Substitutions in a minibinder against a Venatoribacter cucullus helicase

Target, the helicase or possibly one domain of it: MKFPLLLWALSLLMKKAARNNPDFRKQLEGKDFAFQLQTADGGIVRQFVVANNSIRSKRKAHSNPAFTISFKNADTGLRILTSKDKNAFMRAIQEKDIAISGDLSLVMWFQSVSKYLKPSKKK

Starting binder, 65 residues: DDEDEFEDFDEEEMEEIVDEAQEAAERMWEELLEGDEDEESYGPFAYILIVAEAIIEIARRRKAQ

A model of the two together, with the target as the first chain:
Amino acid sequence: MKFPLLLWALSLLMKKAARNNPDFRKQLEGKDFAFQLQTADGGIVRQFVVANNSIRSKRKAHSNPAFTISFKNADTGLRILTSKDKNAFMRAIQEKDIAISGDLSLVMWFQSVSKYLKPSKKK
Amino acid sequence: DDEDEFEDFDEEEMEEIVDEAQEAAERMWEELLEGDEDEESYGPFAYILIVAEAIIEIARRRKAQ
């Protein structure tokens, strides 16, 4: 199943970027919070802790995440996160394929930092 | 879970695996973009999935040696 692998690879790339990418490191300044991505039935869960200009992650629910994004199931999560439609995330919320709880400004932060995990492109 | 299969790699080994996986994924990503598609037509984590699959391939290769 690809969804747990996607979450795992995300954690590895965030850890690497926190060490080696100055632009990503700027996005971590002053941050001290945890978030988690999961499926609605709790079958897949991964926590991410942003603290001390670093990233930690475990396949375990966090006791106090600042936000949680719950995908209906693993296939839905994979489809939404890899979709070619830039509106897929918002549409998924409207269709109840995603439930978000917690600090929406940090959810937006999370979405914005994903660009630092891809190869640089000439602009 | 494929992640459990590779938890015995130490931090330096995992960094090497991730670096190698990213090099492979960047080549695959560039080939994908050479078509009529551009980067904006892919979701934010499409590249990360390519990296994930490359990590698995490389880690299995190292474990088999």
């Amino acid at each position: 199943m690809k969804f747990p692998l996607l979450l795992w690879a995300l954690s590895l790339l965030m850890k690497k970027a926190a060490r080696n990418n100055p632009d990503f490191r700027k996005q971590l300044e002053g941050k001290d919070f945890a978030f988690q991505l999961q499926t609605a039935d709790g079958g897949i869960v991964r926590q991410f802790v942003v603290a001390n200009n670093s990233i930690r992650s475990k396949r375990k629910a966090h006791s106090n995440p600042a936000f949680t994004i719950s995908f209906k199931n693993a296939d839905t999560g994979l489809r939404i996160l890899t979709s070619k439609d830039k509106n897929a995330f918002m549409r998924a919320i409207q269709e109840k394929d995603i439930a978000i709880s917690g600090d929406l400004s940090l959810v937006m932060w999370f979405q914005s930092v994903s660009k630092y995990l891809k190869p640089s492109k000439k602009k | 879970d494929d992640e459990d299969e590779f938890e015995d790699f130490d931090e330096e080994e995992m960094e090497e695996i991730v670096d190698e996986a990213q090099e492979a994924a960047e080549r695959m990503w560039e080939e994908l973009l050479e078509g009529d598609e551009d980067e904006e037509s892919y979701g934010p984590f499409a590249y990360i999935l390519i990296v994930a699959e490359a990590i698995i391939e490389i880690a299995r290769r190292r474990k088999a040696q």

All structures and binding effects described here were inferred by computation, not observed in experiments.

The site was a hydrophobic helical surface, including target L6, W8, L10, L13, L81 and L117, bordered by basic residues and the target's P119 loop. Binder helix 3 lay on this surface, while helices 1 and 2 and the loop before helix 3 met its edges. Each candidate was built on and compared with the template, the best design up to that point. Substitutions always refer to the binder.

1. E3S+S41Q. In helix 1, E3 contacted target W8 and formed salt bridges with R46 and R59; loop residue S41 grazed target K84. The variant was predicted to perform on par with the template, which was retained. S3 made no stable contact and Q41 remained marginal, suggesting that the E3 salt bridges were dispensable.

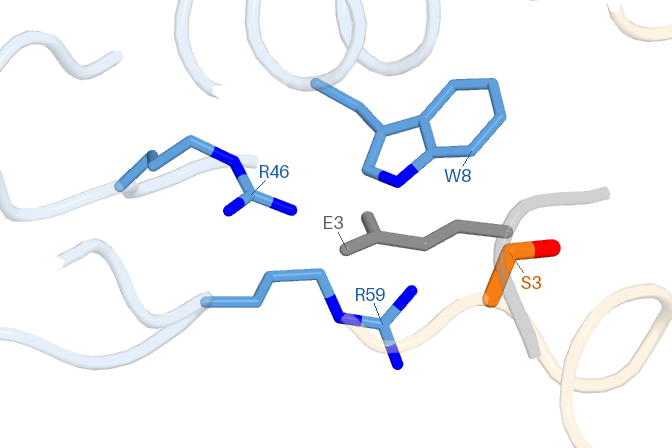
E3S beside target W8, R46 and R59, with the old side chain gray, the new one orange and target residues blue. Only one of the repeated predictions is pictured each time, with dashes for its possible hydrogen bonds; some don't hold up in repeat predictions, and the text doesn't count them.

2. F45Y+E53M. In helix 3, F45 sat against target L6, L10, L81, F110 and S114, and E53 paired with target K2. Predicted binding moved in neither direction, and the template stayed. Y45 kept the three leucine contacts, which may have sufficed, while M53 gave up the salt bridge.

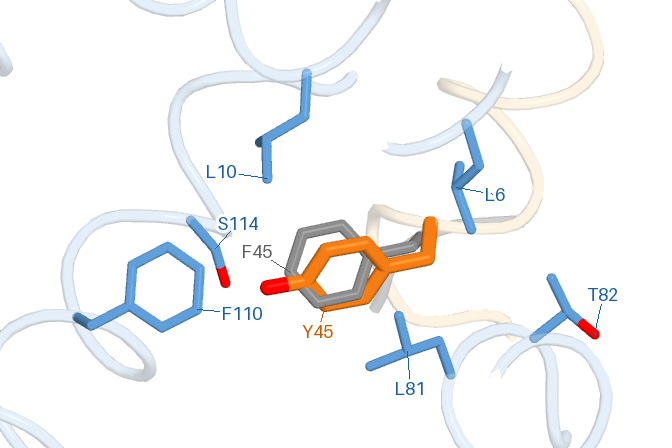
F45Y among target L6, L10, L81, T82, F110 and S114.

3. E15K+E30F. In helix 2, E15 formed a salt bridge with target R19, and E30 had no stable partner. Here the pair raised predicted binding and became the template. F30 lay against target P119, S120 and K121, whereas K15 put a like charge near R19. Aromatic packing on the proline loop was the likelier benefit, although neither substitution was tested alone.

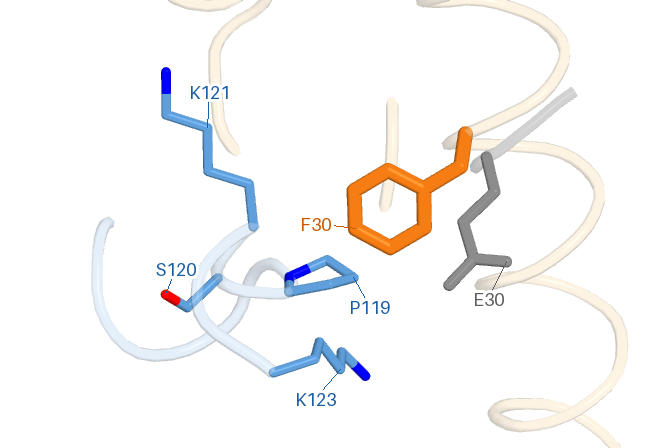
E30F beside target P119, S120, K121 and K123.

4. F6W+L49M. F6 in helix 1 touched target W8, and L49 in helix 3 touched target K2, L78 and T82. With these substitutions, computed affinity held steady, and neither was kept. Binder W6 added target L5, and M49 exchanged T82 for L6. Both positions apparently tolerated another hydrophobic side chain.

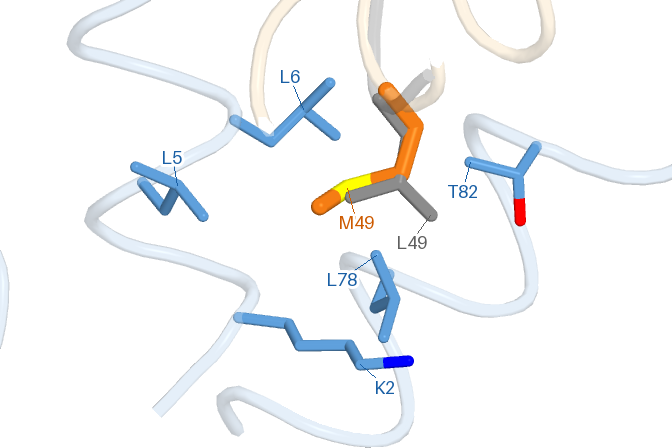
L49M among target K2, L5, L6, L78 and T82.

5. E26Y+A46L+I55M. E26 in helix 2 rested on target P119; in helix 3, A46 grazed target L81 and T82, and I55 contacted W8. For predicted binding the set was inconsequential, and it was dropped. Y26 stayed on P119, L46 remained peripheral, and M55 also reached target L12. The extra bulk seemed to find little useful surface.

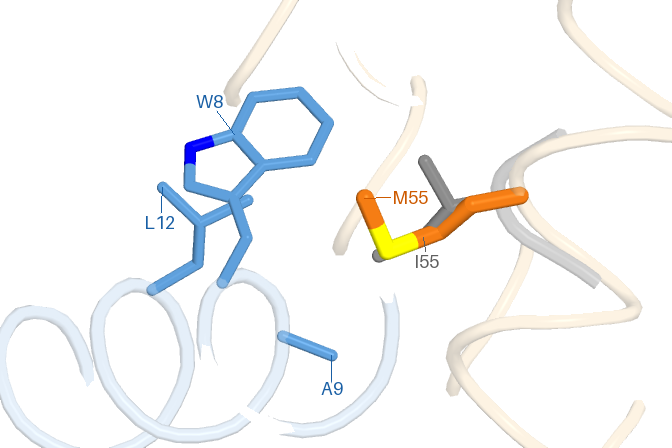
I55M beside target W8, A9 and L12.

6. Q22E+G43Q. Q22 in helix 2 touched target L13 and hydrogen-bonded to K16; loop residue G43 lay at the fringe of target S83 and K118. The pair left modelled binding essentially unchanged and was not adopted. E22 formed a salt bridge with K16, and Q43 hydrogen-bonded to the target backbone at I80 and L81. These polar contacts may only have repaid the cost of displacing water.

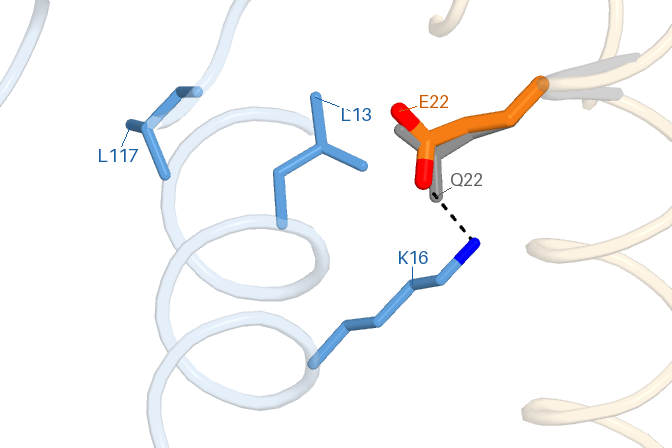
Q22E beside target L13, K16 and L117.

7. E3D+F30Y. E3 bridged to target R46 and R59, and F30 covered target P119 to K121. The candidate was predicted to match the template, which stood. The shorter D3 lost both salt bridges, again without evident cost. Y30 kept a ring on P119, touched target K122 and hydrogen-bonded to the S120 backbone, so either aromatic appeared suitable.

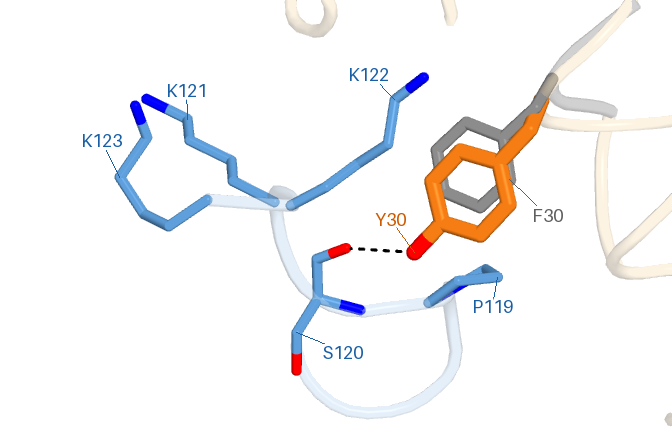
F30Y beside target P119, S120, K121, K122 and K123.

8. E26I+E37Y. E26 contacted target P119, while loop residue E37 had no persistent contact in this template. Computed binding showed no clear shift, and both were discarded. I26 preserved the proline contact and Y37 found no partner, suggesting that hydrophobicity alone offered little at either position.

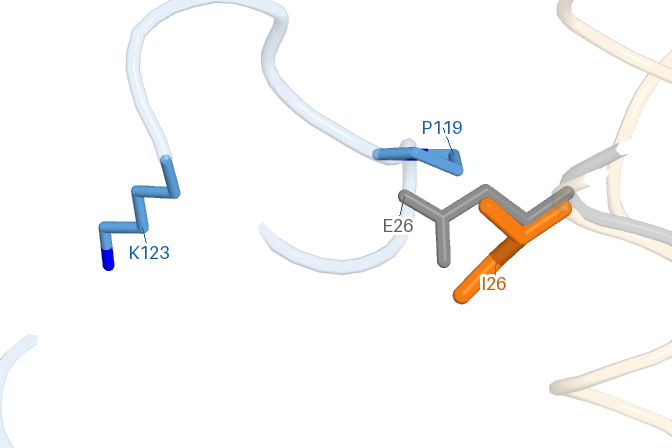
E26I beside target P119 and K123.

9. Y42W+I48V. Loop residue Y42 lay on target K84, hydrogen-bonded to it, and bonded through its backbone to K118. I48 in helix 3 nestled among target L6, A9, L10, L13 and L117. Here predicted binding fell sharply, and the pair was rejected. W42 lay on K84 without either hydrogen bond, and V48 no longer reached L117. Removing a carbon from the hydrophobic center plausibly left a costly gap, but the two effects were not separated.

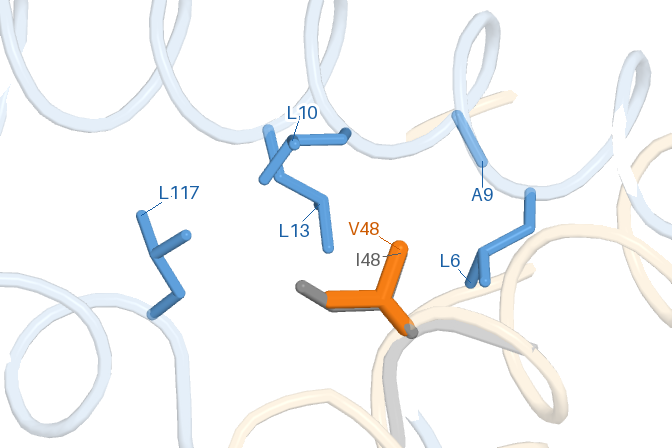
I48V among target L6, A9, L10, L13 and L117.

10. S41D+P44R. S41 skimmed target S83 to D85, and P44, at the start of helix 3, contacted target S114, K115 and K118. With this pair, computed affinity dropped steeply, so the template remained. D41 had no stable contact. R44 hydrogen-bonded to target S114 and the Q111 backbone, but the binder's Y42 lost its bond to K118. A long cation among lysines, replacing a proline suited to starting a helix, may have unsettled the region; D41 could also have contributed.

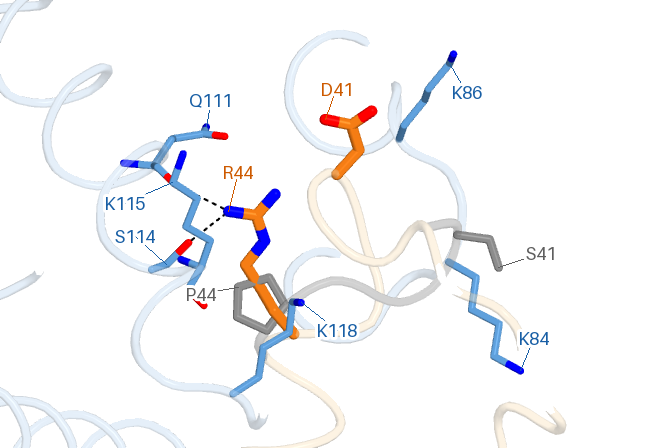
P44R and S41D with target K84, K86, Q111, S114, K115 and K118.

11. S41A+Y42W. S41 had only glancing contacts around target K84, while Y42 engaged K84 and K118. For predicted binding the pair was beneficial, and it became the template. A41 settled against K84, and W42 covered S83 and K84 while keeping the backbone bond to K118. The binder's D36 also gained a salt bridge with K84. A closer fit around this lysine probably helped, and the tolerance of W42 pointed to I48V as the liability in candidate 9.

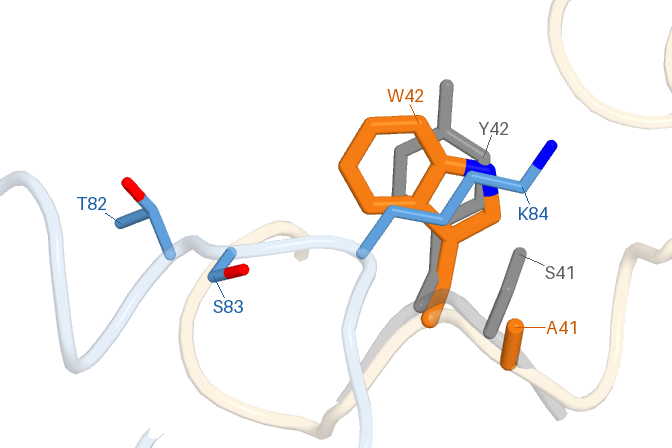
Y42W and S41A beside target T82, S83 and K84.

12. E3L+P44F. E3 contacted target W8, R46 and R59, and P44 rested on target S114. The pair greatly weakened modelled binding and was set aside. L3 touched target L5, W8 and R59, and F44 reached L10, S114 and L117, but binder A41 and D36 both lost K84. Since position 3 had tolerated other changes, a second bulky replacement of P44 was the likelier cause.

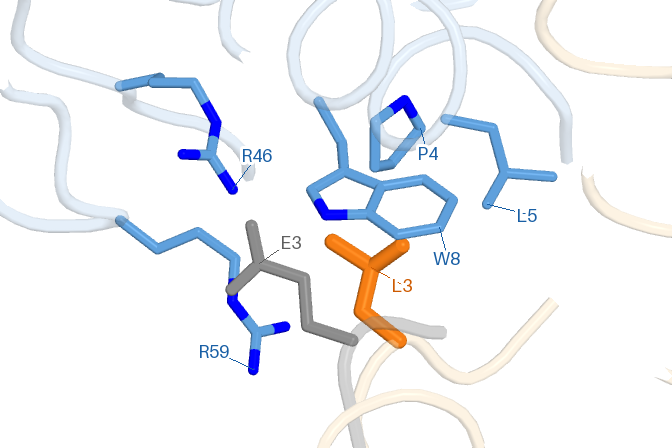
E3L among target P4, L5, W8, R46 and R59.

13. E26D+D36Y. E26 touched target P119, and loop residue D36 paired with target K84. The variant was predicted to perform worse than the template and was not kept. D26 still touched P119, but Y36 found no partner, and binder A41 and W42 lost K84 and S83, respectively. The D36 salt bridge may have steadied this loop, although aspartate's poor helix propensity at 26 could also have mattered.

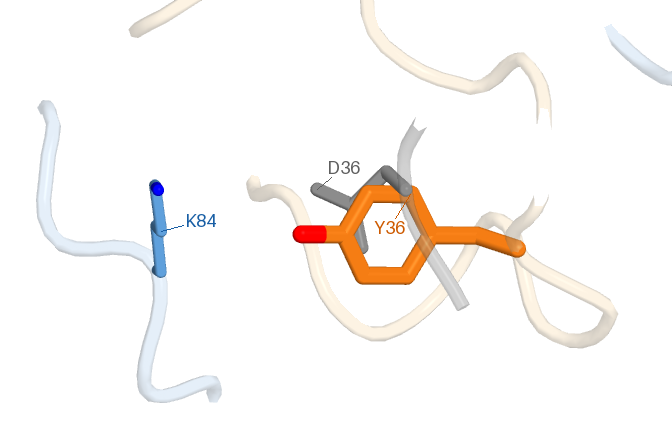
D36Y near target K84.

14. D2A+D4E+E26R. In helix 1, D2 contacted target L5 and D4 lacked a stable partner; E26 lay on target P119. The predicted direction of binding was upward, and this candidate became the template. A2 only brushed L5, while the longer E4 formed a salt bridge with target R59. R26 kept P119 and hydrogen-bonded to the target backbone at S120, a contact that tyrosine, isoleucine and aspartate had not made there. Any of the three substitutions could have contributed.

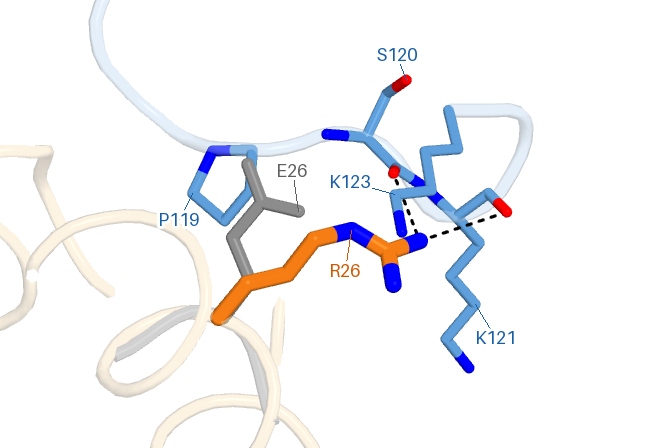
E26R beside target P119, S120, K121 and K123.

15. W42Y+A46M. W42 covered target S83 and K84 and bonded through its backbone to K118; A46 grazed target L81 and T82. Here predicted binding stayed level, and the template was retained. Y42 kept only K84, while M46 gained T82. Either these changes offset each other or tryptophan was not essential.

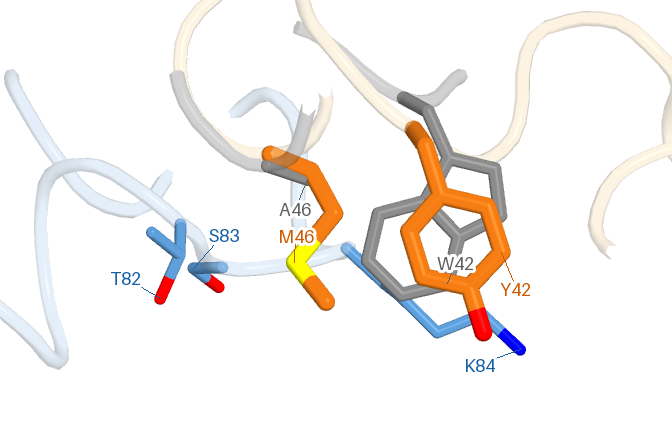
W42Y and A46M beside target T82, S83 and K84.

16. W29Y+W42Y. W29 in helix 2 lay against target P119, and W42 against target S83 and K84. With both replaced, computed affinity fell, and the candidate was dropped. Y29 still touched P119, and Y42 kept K84 and K118 but lost S83. Because W42Y had just been tolerated, the smaller ring at 29 was the likelier cause, though its contacts did not show why.

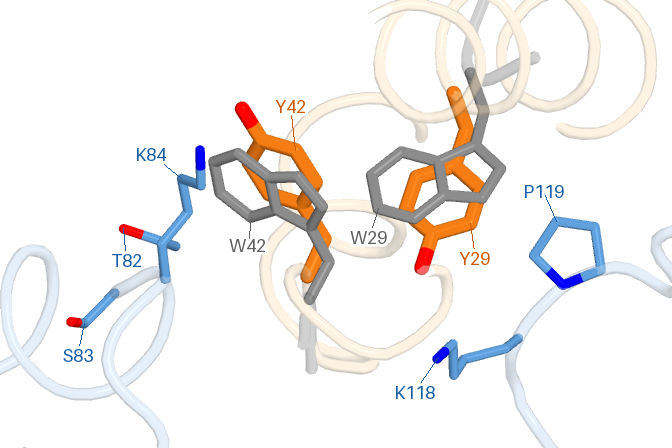
W42Y and W29Y with target T82, S83, K84, K118 and P119.

17. W42Y+A52G. W42 engaged target S83, K84 and K118, and A52 in helix 3 touched target L5. The pair made little difference to predicted binding and was not adopted. Y42 again lost S83, and G52 only skimmed target L5 and A9. Neither the larger ring nor the alanine methyl appeared essential.

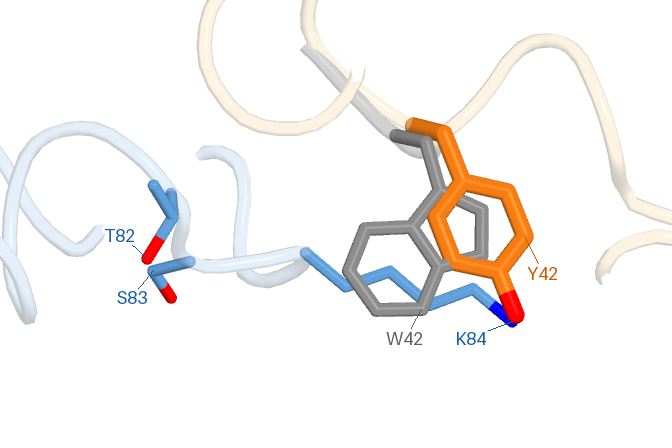
W42Y beside target T82, S83 and K84.

The best design was candidate 14, carrying D2A+D4E+E15K+E26R+E30F+S41A+Y42W. It was predicted to bind far better than the starting binder, with a confidently modelled interface.

Final binder: DAEEEFEDFDEEEMKEIVDEAQEAARRMWFELLEGDEDEEAWGPFAYILIVAEAIIEIARRRKAQ

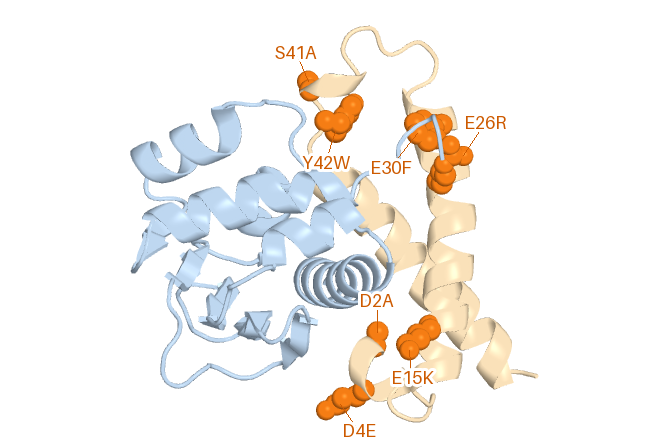
The final complex, with the target pale blue, the binder pale orange and side chains that differ from the start as orange spheres.

Overall, the predictions favored a hydrophobic helix 3 on the target's leucine-rich surface, with an aromatic at binder position 45, isoleucine at 48 and leucine or methionine at 49. Against the target's P119 loop, they favored binder W29, phenylalanine or tyrosine at 30, and R26 reaching the backbone. Around target K84, they favored an acidic D36, a small A41 and an aromatic at 42. An acidic helix 1 complemented target R59, although the salt bridges of binder E3 appeared expendable. The changes to avoid, each inferred from combined substitutions, were chiefly bulky replacements of P44 and shortening of I48, followed by loss of D36 or a smaller ring at 29.